Q: What is the starting design, and how does it sit on its target?

Target, an integral membrane protein from Hypocreomycetidae fungi, possibly one domain of it: MASRLFFDPLVALRAAPLVSSTCSLLFAWDQHFFLGLLNRPENRPHSRPLLRSYFSSFFRRALPFVVVTIAASTWLGIGNLYARPDALVASSSLRWYAAGSALAAAHLLYVPAIAPSCRALICADGPAAGADDDVNAYLDDWLTVNARRMLTVDLAAWAAFVVAVTRSLPHSRVRE

Starting minibinder, 73 residues: GPSPSEIAAAPMGYLEYLLKNDDVLEILVEGYEDELDAMIDAAGMGDLSDAERHAKKKELVKEMMLEAGRAAL

Predicted starting complex, target first:
């Protein structure tokens, strides 16, 4: 017999991809905000000599969190499609879990767009790298793609899970 | 919705998609370069040209990541 003294595991599963997608979205905003400060006109001359090492350290430390939260959103979202799916169809929430899962996974579709600037920032001898490289320009490119990714697929995944979760809850179904 | 077999295959498909991108492989080689150099030296491949050595590092890091992905499943 499962010990369920504190919460319903199904309710936890319903909410889980909203939690993970909120973490992804907030972290994408934090990445953009704090890295963007390095490129402010008042900071740009001071950040230039350290930016390559700073971004390399950021990338190595941030990547596991991004991968885990995107994977959690994708797989927990998909997991919901197989946990009492008739209830989700009845509440019109199944398609929103499916959409949220696809949009969370679509974060990875930005890899061809963002990887070149990542490489230019991290790898001193890459095709875009040189002895006098403007590393702040590479960060501008990265920030542009990151903002585009955040405001499209990351935000849309989060919004889809908001709708999915709110429709799957008993009292929210009264509005339907 | 997707079949159970499609769902089971999707995480490795994402990893394979990522590992087809040359910029991703270059980033990974840079991050694991000391370990990759040690692997090449341990395998007795010390006489490779710089270009051949670099291509081998990309091959090795790709296999490392695929193996880690299979182990995680």
């Amino acid at each position: 017999m499962a010990s369920r003294l504190f919460f319903d595991p199904l309710v936890a599963l319903r909410a889980a991809p909203l939690v993970s997608s909120t973490c992804s979205l907030l972290f994408a905003w934090d990445q953009h905000f704090f890295l963007g400060l390095l490129n402010r006109p008042e900071n740009r001359p001071h950040s230039r000599p350290l930016l390559r090492s700073y971004f390399s350290s950021f990338f190595r430390r941030a990547l596991p969190f991004v991968v885990v939260t995107i994977a959690a959103s994708t797989w927990l979202g998909i997991g919901n499609l197989y946990a009492r799916p008739d209830a989700l169809v009845a509440s019109s929430s199944l398609r929103w879990y499916a959409a949220g899962s696809a949009l969370a996974a679509a974060h990875l579709l930005y890899v061809p767009a963002i990887a070149p600037s990542c490489r230019a920032l991290i790898c001193a001898d890459g095709p875009a790298a040189g002895a006098d490289d403007d590393v702040n320009a590479y960060l501008d490119d990265w920030l542009t793609v990151n903002a585009r990714r955040m405001l499209t697929v990351d935000l849309a995944a989060w919004a889809a899970f908001v709708v999915a979760v709110t429709r799957s809850l008993p009292h929210s179904r009264v509005r339907e | 919705g997707p079949s159970p077999s499609e769902i089971a295959a999707a995480p490795m498909g994402y990893l394979e998609y990522l590992l087809k991108n040359d910029d991703v492989l270059e980033i990974l080689v840079e991050g694991y370069e000391d370990e990759l150099d040690a692997m090449i030296d341990a395998a007795g491949m010390g006489d490779l040209s710089d270009a051949e050595r670099h291509a081998k590092k990309k091959e090795l890091v790709k296999e490392m990541m695929l193996e880690a992905g299979r182990a995680a499943l």

A: Every structure and outcome here is computed, with no measurement behind it. The binder engages through two helices. On the first, Ala10 and Pro11 meet target Trp75, while Tyr14, Tyr17 and Leu18 cover target Ala105, Leu108 and Val111. On the second, Asp22 and Asp23 form salt bridges with target Arg119, and Ile27 nestles among target Phe59, Cys118, Arg119 and Ile122. Each variant edits the binder and is compared with the template, the best design so far.

Q: What does p.Asp23Pro do?

A: Predicted binding is reduced. Asp23 lies against target Ala115 and pairs with Arg119, whereas the variant cannot be placed reliably. Proline removes the charge and may also distort the second helix.

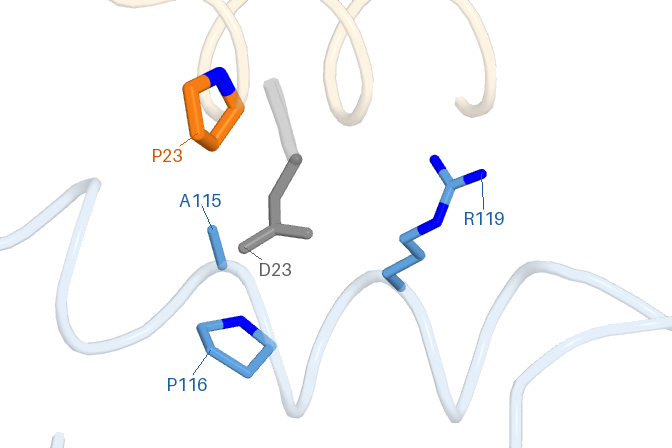
The p.Asp23Pro edit near target Ala115, Pro116 and Arg119, with the old side chain gray, the new one orange and target residues blue. Here and below, any dashes link polar atoms that lie close in one sampled model; the description keeps to bonds found in a majority of the models.

Q: And p.Ile27Asp?

A: It reduces predicted binding, and no dependable placement emerges. Ile27's niche beside target Phe59 and Ile122 is largely nonpolar, so burying a carboxylate there is probably costly.

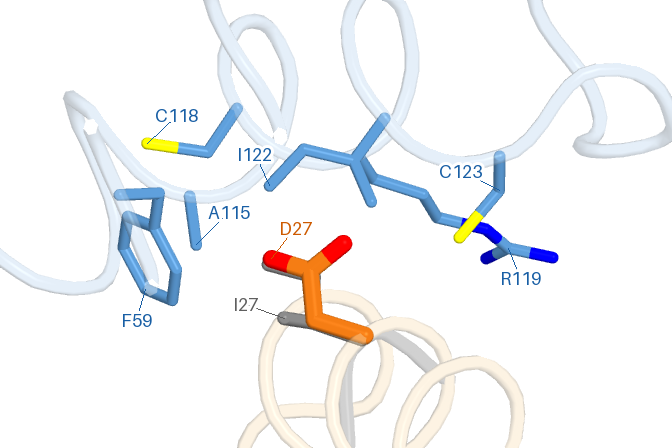
The p.Ile27Asp edit, overlaid on the template's pose, near target Phe59, Cys118, Arg119 and Ile122.

Q: How does p.Tyr14His fare?

A: Predicted binding is essentially unchanged. Histidine keeps target Leu108 and trades Ala105 for Ala71 and Thr74, while binder Pro11 leaves target Trp75. One ring seems able to stand in for the other.

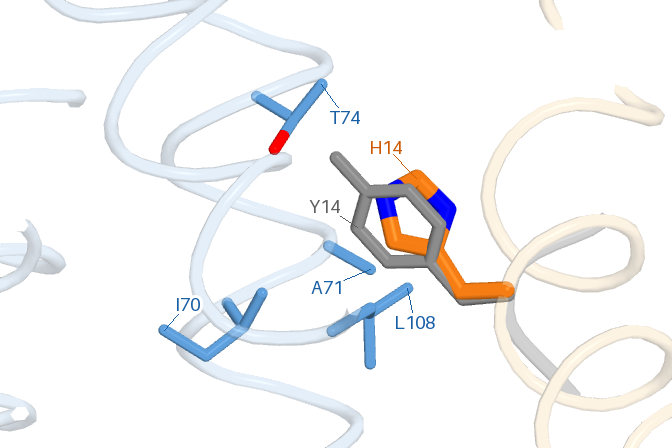
The p.Tyr14His edit near target Ala71, Thr74 and Leu108.

Q: What about p.Ser3Trp + p.Pro11Val + p.Tyr14Ile?

A: Predicted binding is greatly improved, and this becomes the template. Ser3 has no lasting contact, but tryptophan reaches target Gly79 and Tyr82. Val11 meets target Trp75 as proline does, and Ile14 only grazes target Leu108. This variant alone cannot apportion the credit.

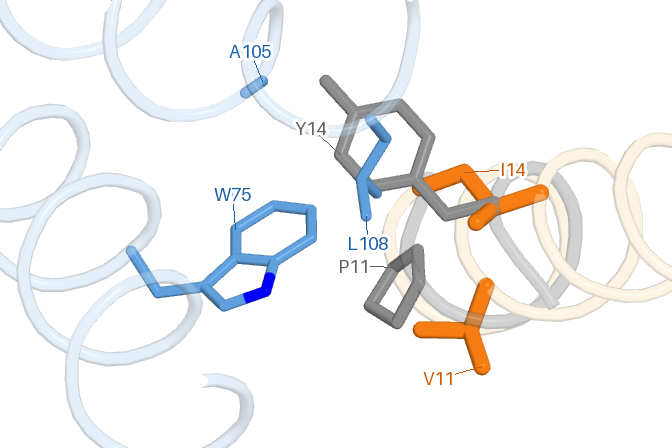
The p.Tyr14Ile and p.Pro11Val edits near target Trp75, Ala105 and Leu108.

Q: What happens with p.Trp3Ser?

A: This reversion reduces predicted binding. The contacts with target Gly79 and Tyr82 vanish and the binder repositions. That isolates Trp3 as a contributor, probably because its broad ring buries surface that serine cannot reach.

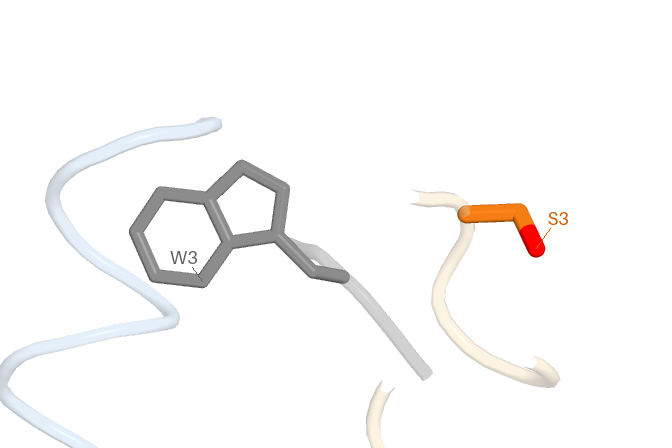
The p.Trp3Ser edit, with no target residue close enough to draw.

Q: And p.Glu30Phe, on the second helix?

A: Predicted binding is reduced. Glu30 touches target Ile122 and Cys123; phenylalanine spreads over Ser56, Phe59, Arg60 and Ile122, with a backbone hydrogen bond to Arg60. However, the binder moves, parting Ile7 from target Trp75 and breaking Glu26's salt bridge with target Arg119. Those losses may outweigh the local gain.

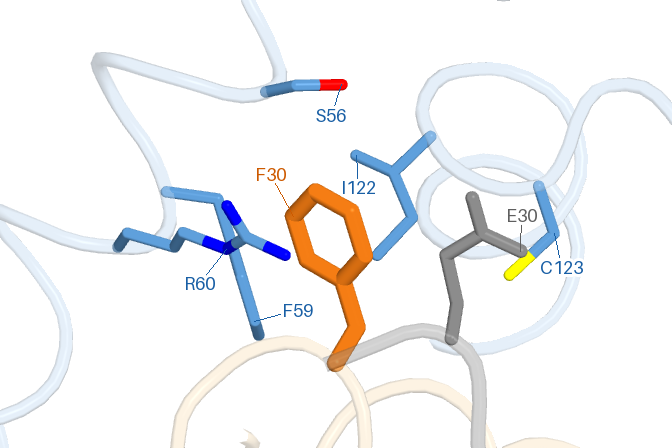
The p.Glu30Phe edit near target Ser56, Phe59, Arg60 and Ile122.

Q: What does p.Tyr17Ile do?

A: It reduces predicted binding. Tyr17 hydrogen-bonds to the backbone of target Leu108, which isoleucine only brushes, and binder Ile7 loses target Trp75. New contacts from binder Ile14 to target Val67 and Ile70 apparently do not compensate.

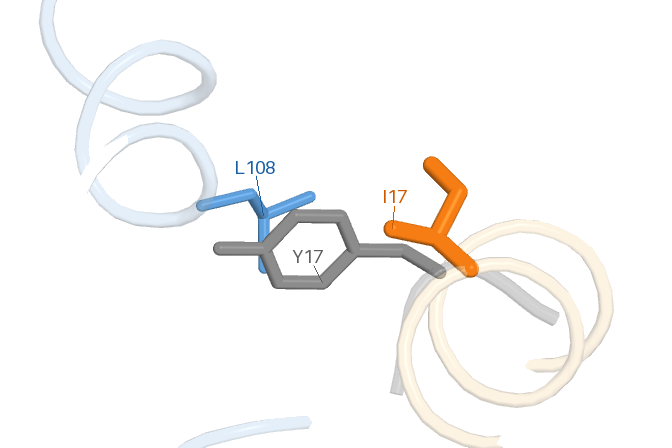
The p.Tyr17Ile edit beside target Leu108.

Q: How about p.Trp3Thr?

A: Predicted binding is reduced. Threonine gives up target Gly79 and Tyr82, the binder resettles, and Glu26 loses its bridge to target Arg119. Like serine, it seems too short for this patch.

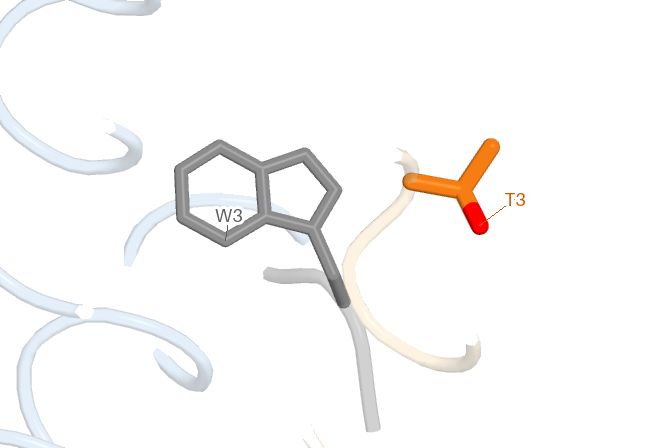
The p.Trp3Thr edit, with no target residue in drawing range.

Q: What comes of p.Glu26Lys + p.Ile27Tyr + p.Glu30Val?

A: Predicted binding is sharply reduced, with no trustworthy arrangement of the pair. Lysine puts a positive charge where Glu26 pairs with target Arg119, tyrosine may crowd Ile27's niche, and valine shortens a side chain touching target Ile122 and Cys123. Their effects cannot be separated.

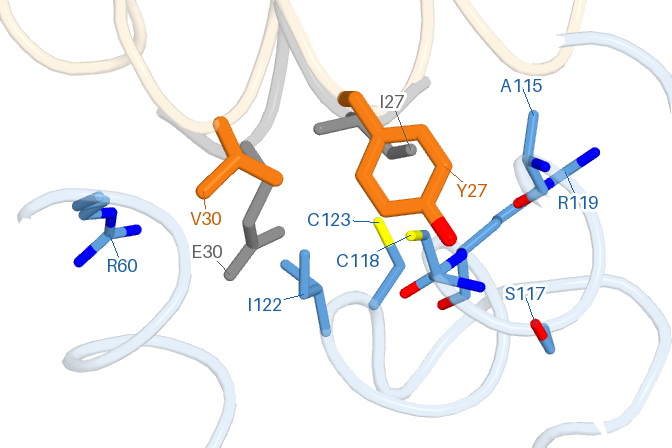
The p.Ile27Tyr and p.Glu30Val edits, overlaid on the template's pose, near target Cys118, Arg119, Ile122 and Cys123.

Q: And p.Ala10Met + p.Asp23Glu + p.Glu30Arg?

A: Together they reduce predicted binding. Met10 loses alanine's faint touch on target Trp75, and Arg30 keeps target Ile122 and Cys123. Glu23 stays near target Arg119, but the binder shifts and the salt bridges from positions 22, 23 and 26 all disappear. That is a plausible cause, though no single edit can be blamed.

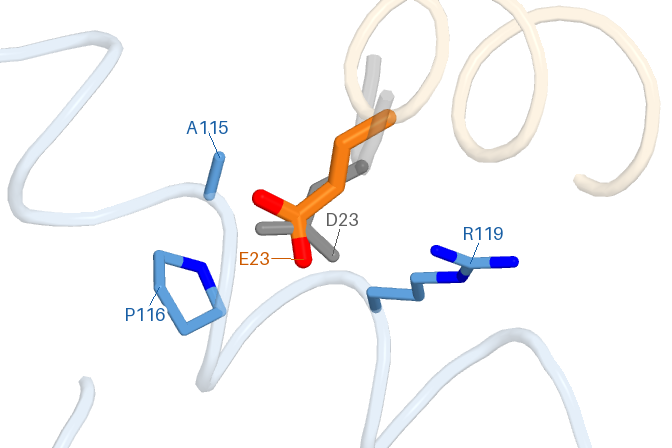
The p.Asp23Glu edit near target Ala115, Pro116 and Arg119.

Q: What about p.Ile27Trp?

A: A large reduction in predicted binding follows, and the binder finds no convincing position. Tryptophan is probably too bulky for isoleucine's space between target Phe59, Cys118 and Arg119.

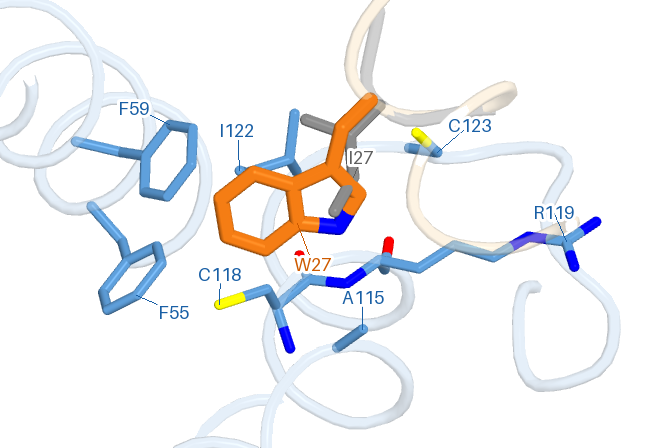
The p.Ile27Trp edit, overlaid on the template's pose, near target Phe59, Cys118 and Arg119.

Q: How does p.Glu26Tyr + p.Ile27Met + p.Glu30Leu compare?

A: Predicted binding is about unchanged, so the template stays. Tyr26 leans on target Arg119 without a salt bridge, Met27 retains target Phe59 and Cys118, and Leu30 meets target Phe59, Arg60 and Ile122. The binder sits differently, and new nonpolar contacts may offset the lost charge pair.

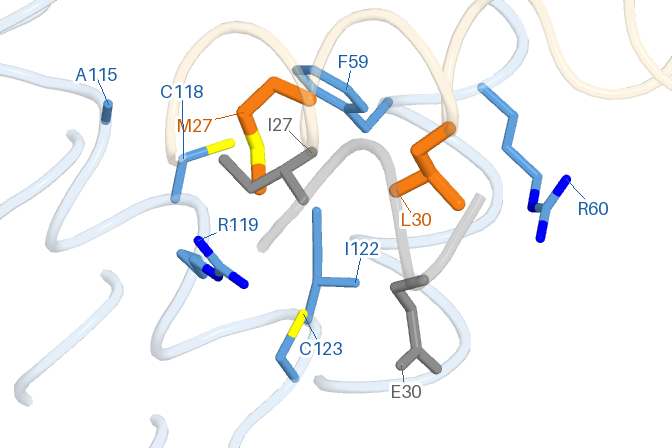
The p.Ile27Met and p.Glu30Leu edits near target Phe59, Arg60, Cys118 and Ile122.

Q: And p.Ile27Val?

A: Predicted binding is reduced. Valine touches the same target Phe59, Cys118 and Arg119, so the contacts do not explain the result. Being one carbon smaller, it may fill the niche less snugly.

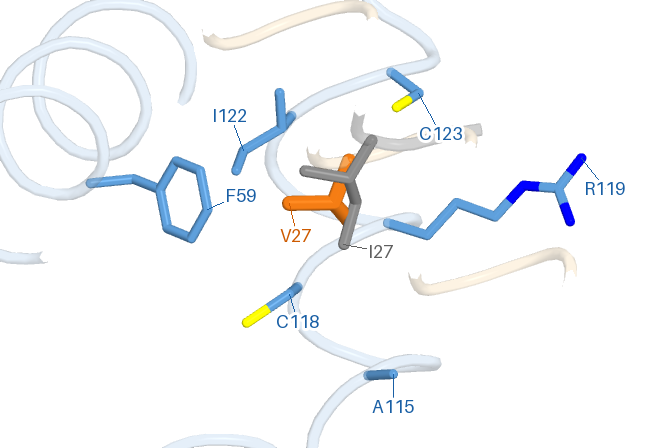
The p.Ile27Val edit near target Phe59, Cys118 and Arg119.

Q: What does p.Ala10Trp do?

A: It greatly reduces predicted binding. Alanine skims target Trp75, while tryptophan lands on target Ala102, Ala105 and Leu109. The binder is displaced and Ile7 leaves target Trp75, suggesting that the bulk disturbs how the first helix sits.

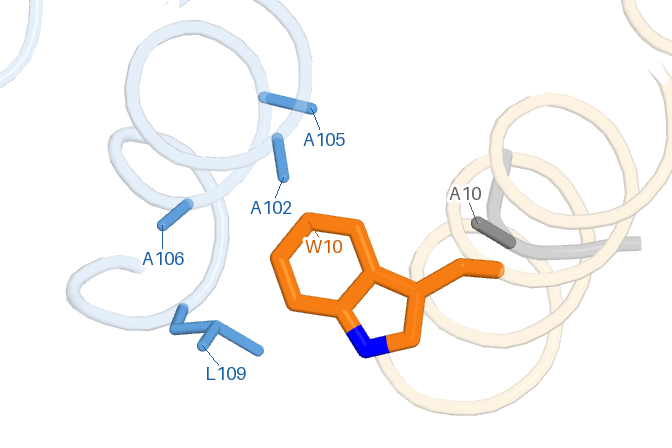
The p.Ala10Trp edit near target Ala102, Ala105 and Leu109.

Q: What about p.Gly31Leu?

A: Predicted binding is improved, making this the template. Glycine hardly reaches target Arg60, whereas leucine rests against both Phe59 and Arg60. It probably fills vacant space, and may also steady the second helix.

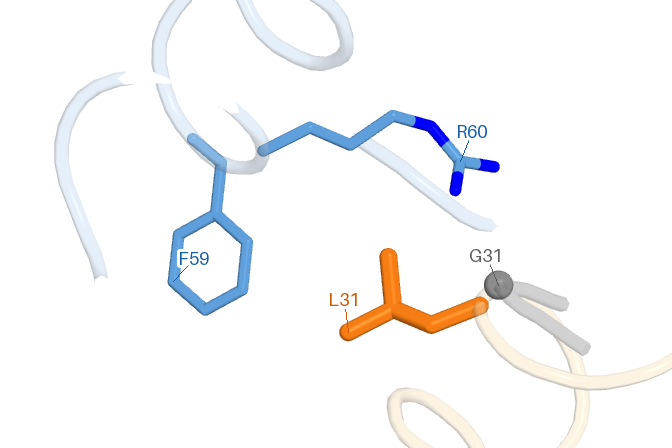
The p.Gly31Leu edit beside target Phe59 and Arg60.

Q: And p.Leu18Phe + p.Asp22Thr + p.Asp23Ser?

A: The combination reduces predicted binding. Position 18 keeps target Val111 but swaps Pro112 for Leu108. Thr22 and Ser23, both neutral, forfeit the salt bridges to target Arg119. The missing charges are a likely cause, although phenylalanine may contribute.

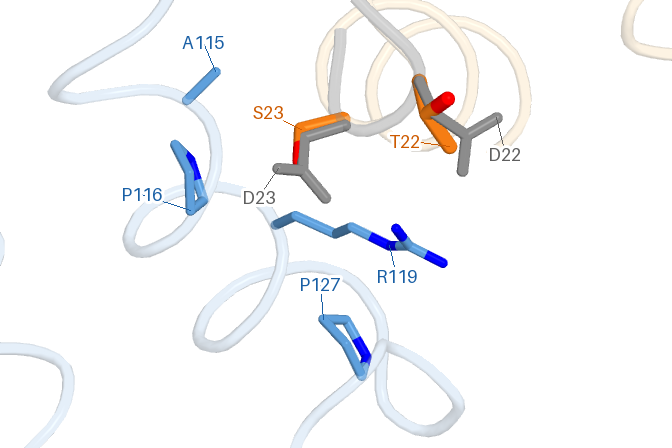
The p.Asp22Thr and p.Asp23Ser edits near target Ala115, Pro116 and Arg119.

Q: How does p.Ile14Tyr fare?

A: Predicted binding is improved, and the edit is kept. Ile14 makes no consistent contact, while tyrosine lies against target Leu108 and Leu109 and hydrogen-bonds to the Leu108 backbone. Its longer reach probably explains the gain, which comes despite Glu26 losing its salt bridge to target Arg119.

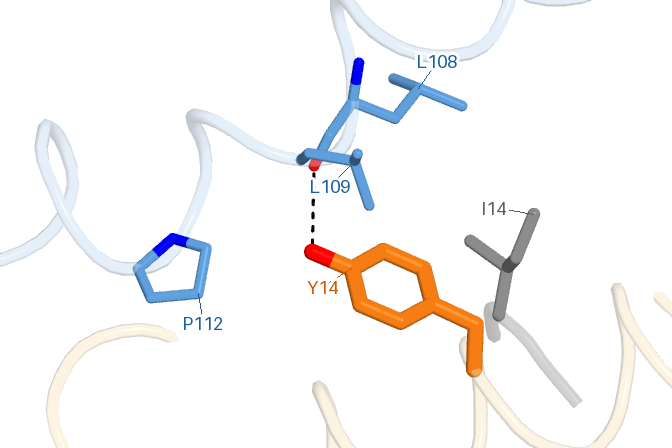
The p.Ile14Tyr edit near target Leu108, Leu109 and Pro112.

Q: Which design is best overall?

A: That template, which carries p.Ser3Trp + p.Pro11Val + p.Gly31Leu, with Tyr14 restored. Its predicted binding is greatly improved over the start, and its interface is modelled with confidence.

Final sequence: GPWPSEIAAAVMGYLEYLLKNDDVLEILVELYEDELDAMIDAAGMGDLSDAERHAKKKELVKEMMLEAGRAAL

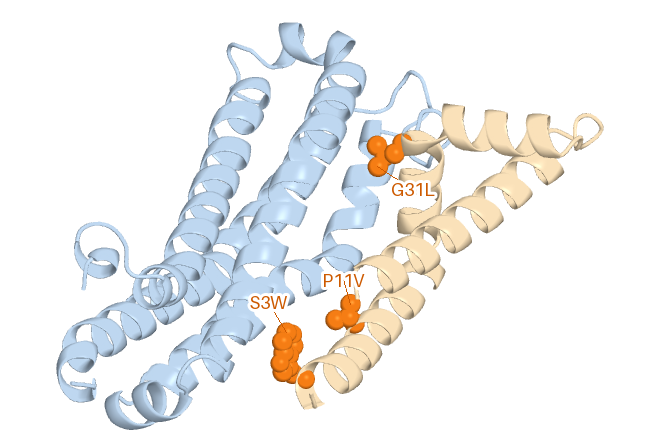
The final complex, with the target pale blue, the binder pale orange and side chains that differ from the start as orange spheres.

Q: What does this target want from a binder?

A: On the binder's first helix, the predictions favor a large aromatic at position 3, against target Trp75, Ile78 and Tyr82, with Ile7 also on Trp75. They favor a small residue at 10, tyrosine over isoleucine at 14 and 17, and retain Leu18 against target Val111 and Pro112. Val11's own contribution is unresolved.

On the second helix, they favor aspartates at 22 and 23 facing target Arg119, a medium-sized nonpolar side chain at 27, preferably isoleucine, and leucine at 31 against target Phe59 and Arg60. Positions 26 and 30 tolerate some change, at least in combination.

They disfavor small polar residues at 3, tryptophan at 10, proline at 23, aspartate, valine or large rings at 27, and phenylalanine at 30. Added bulk appears to pay where it reaches unused target surface without unseating the rest of the interface.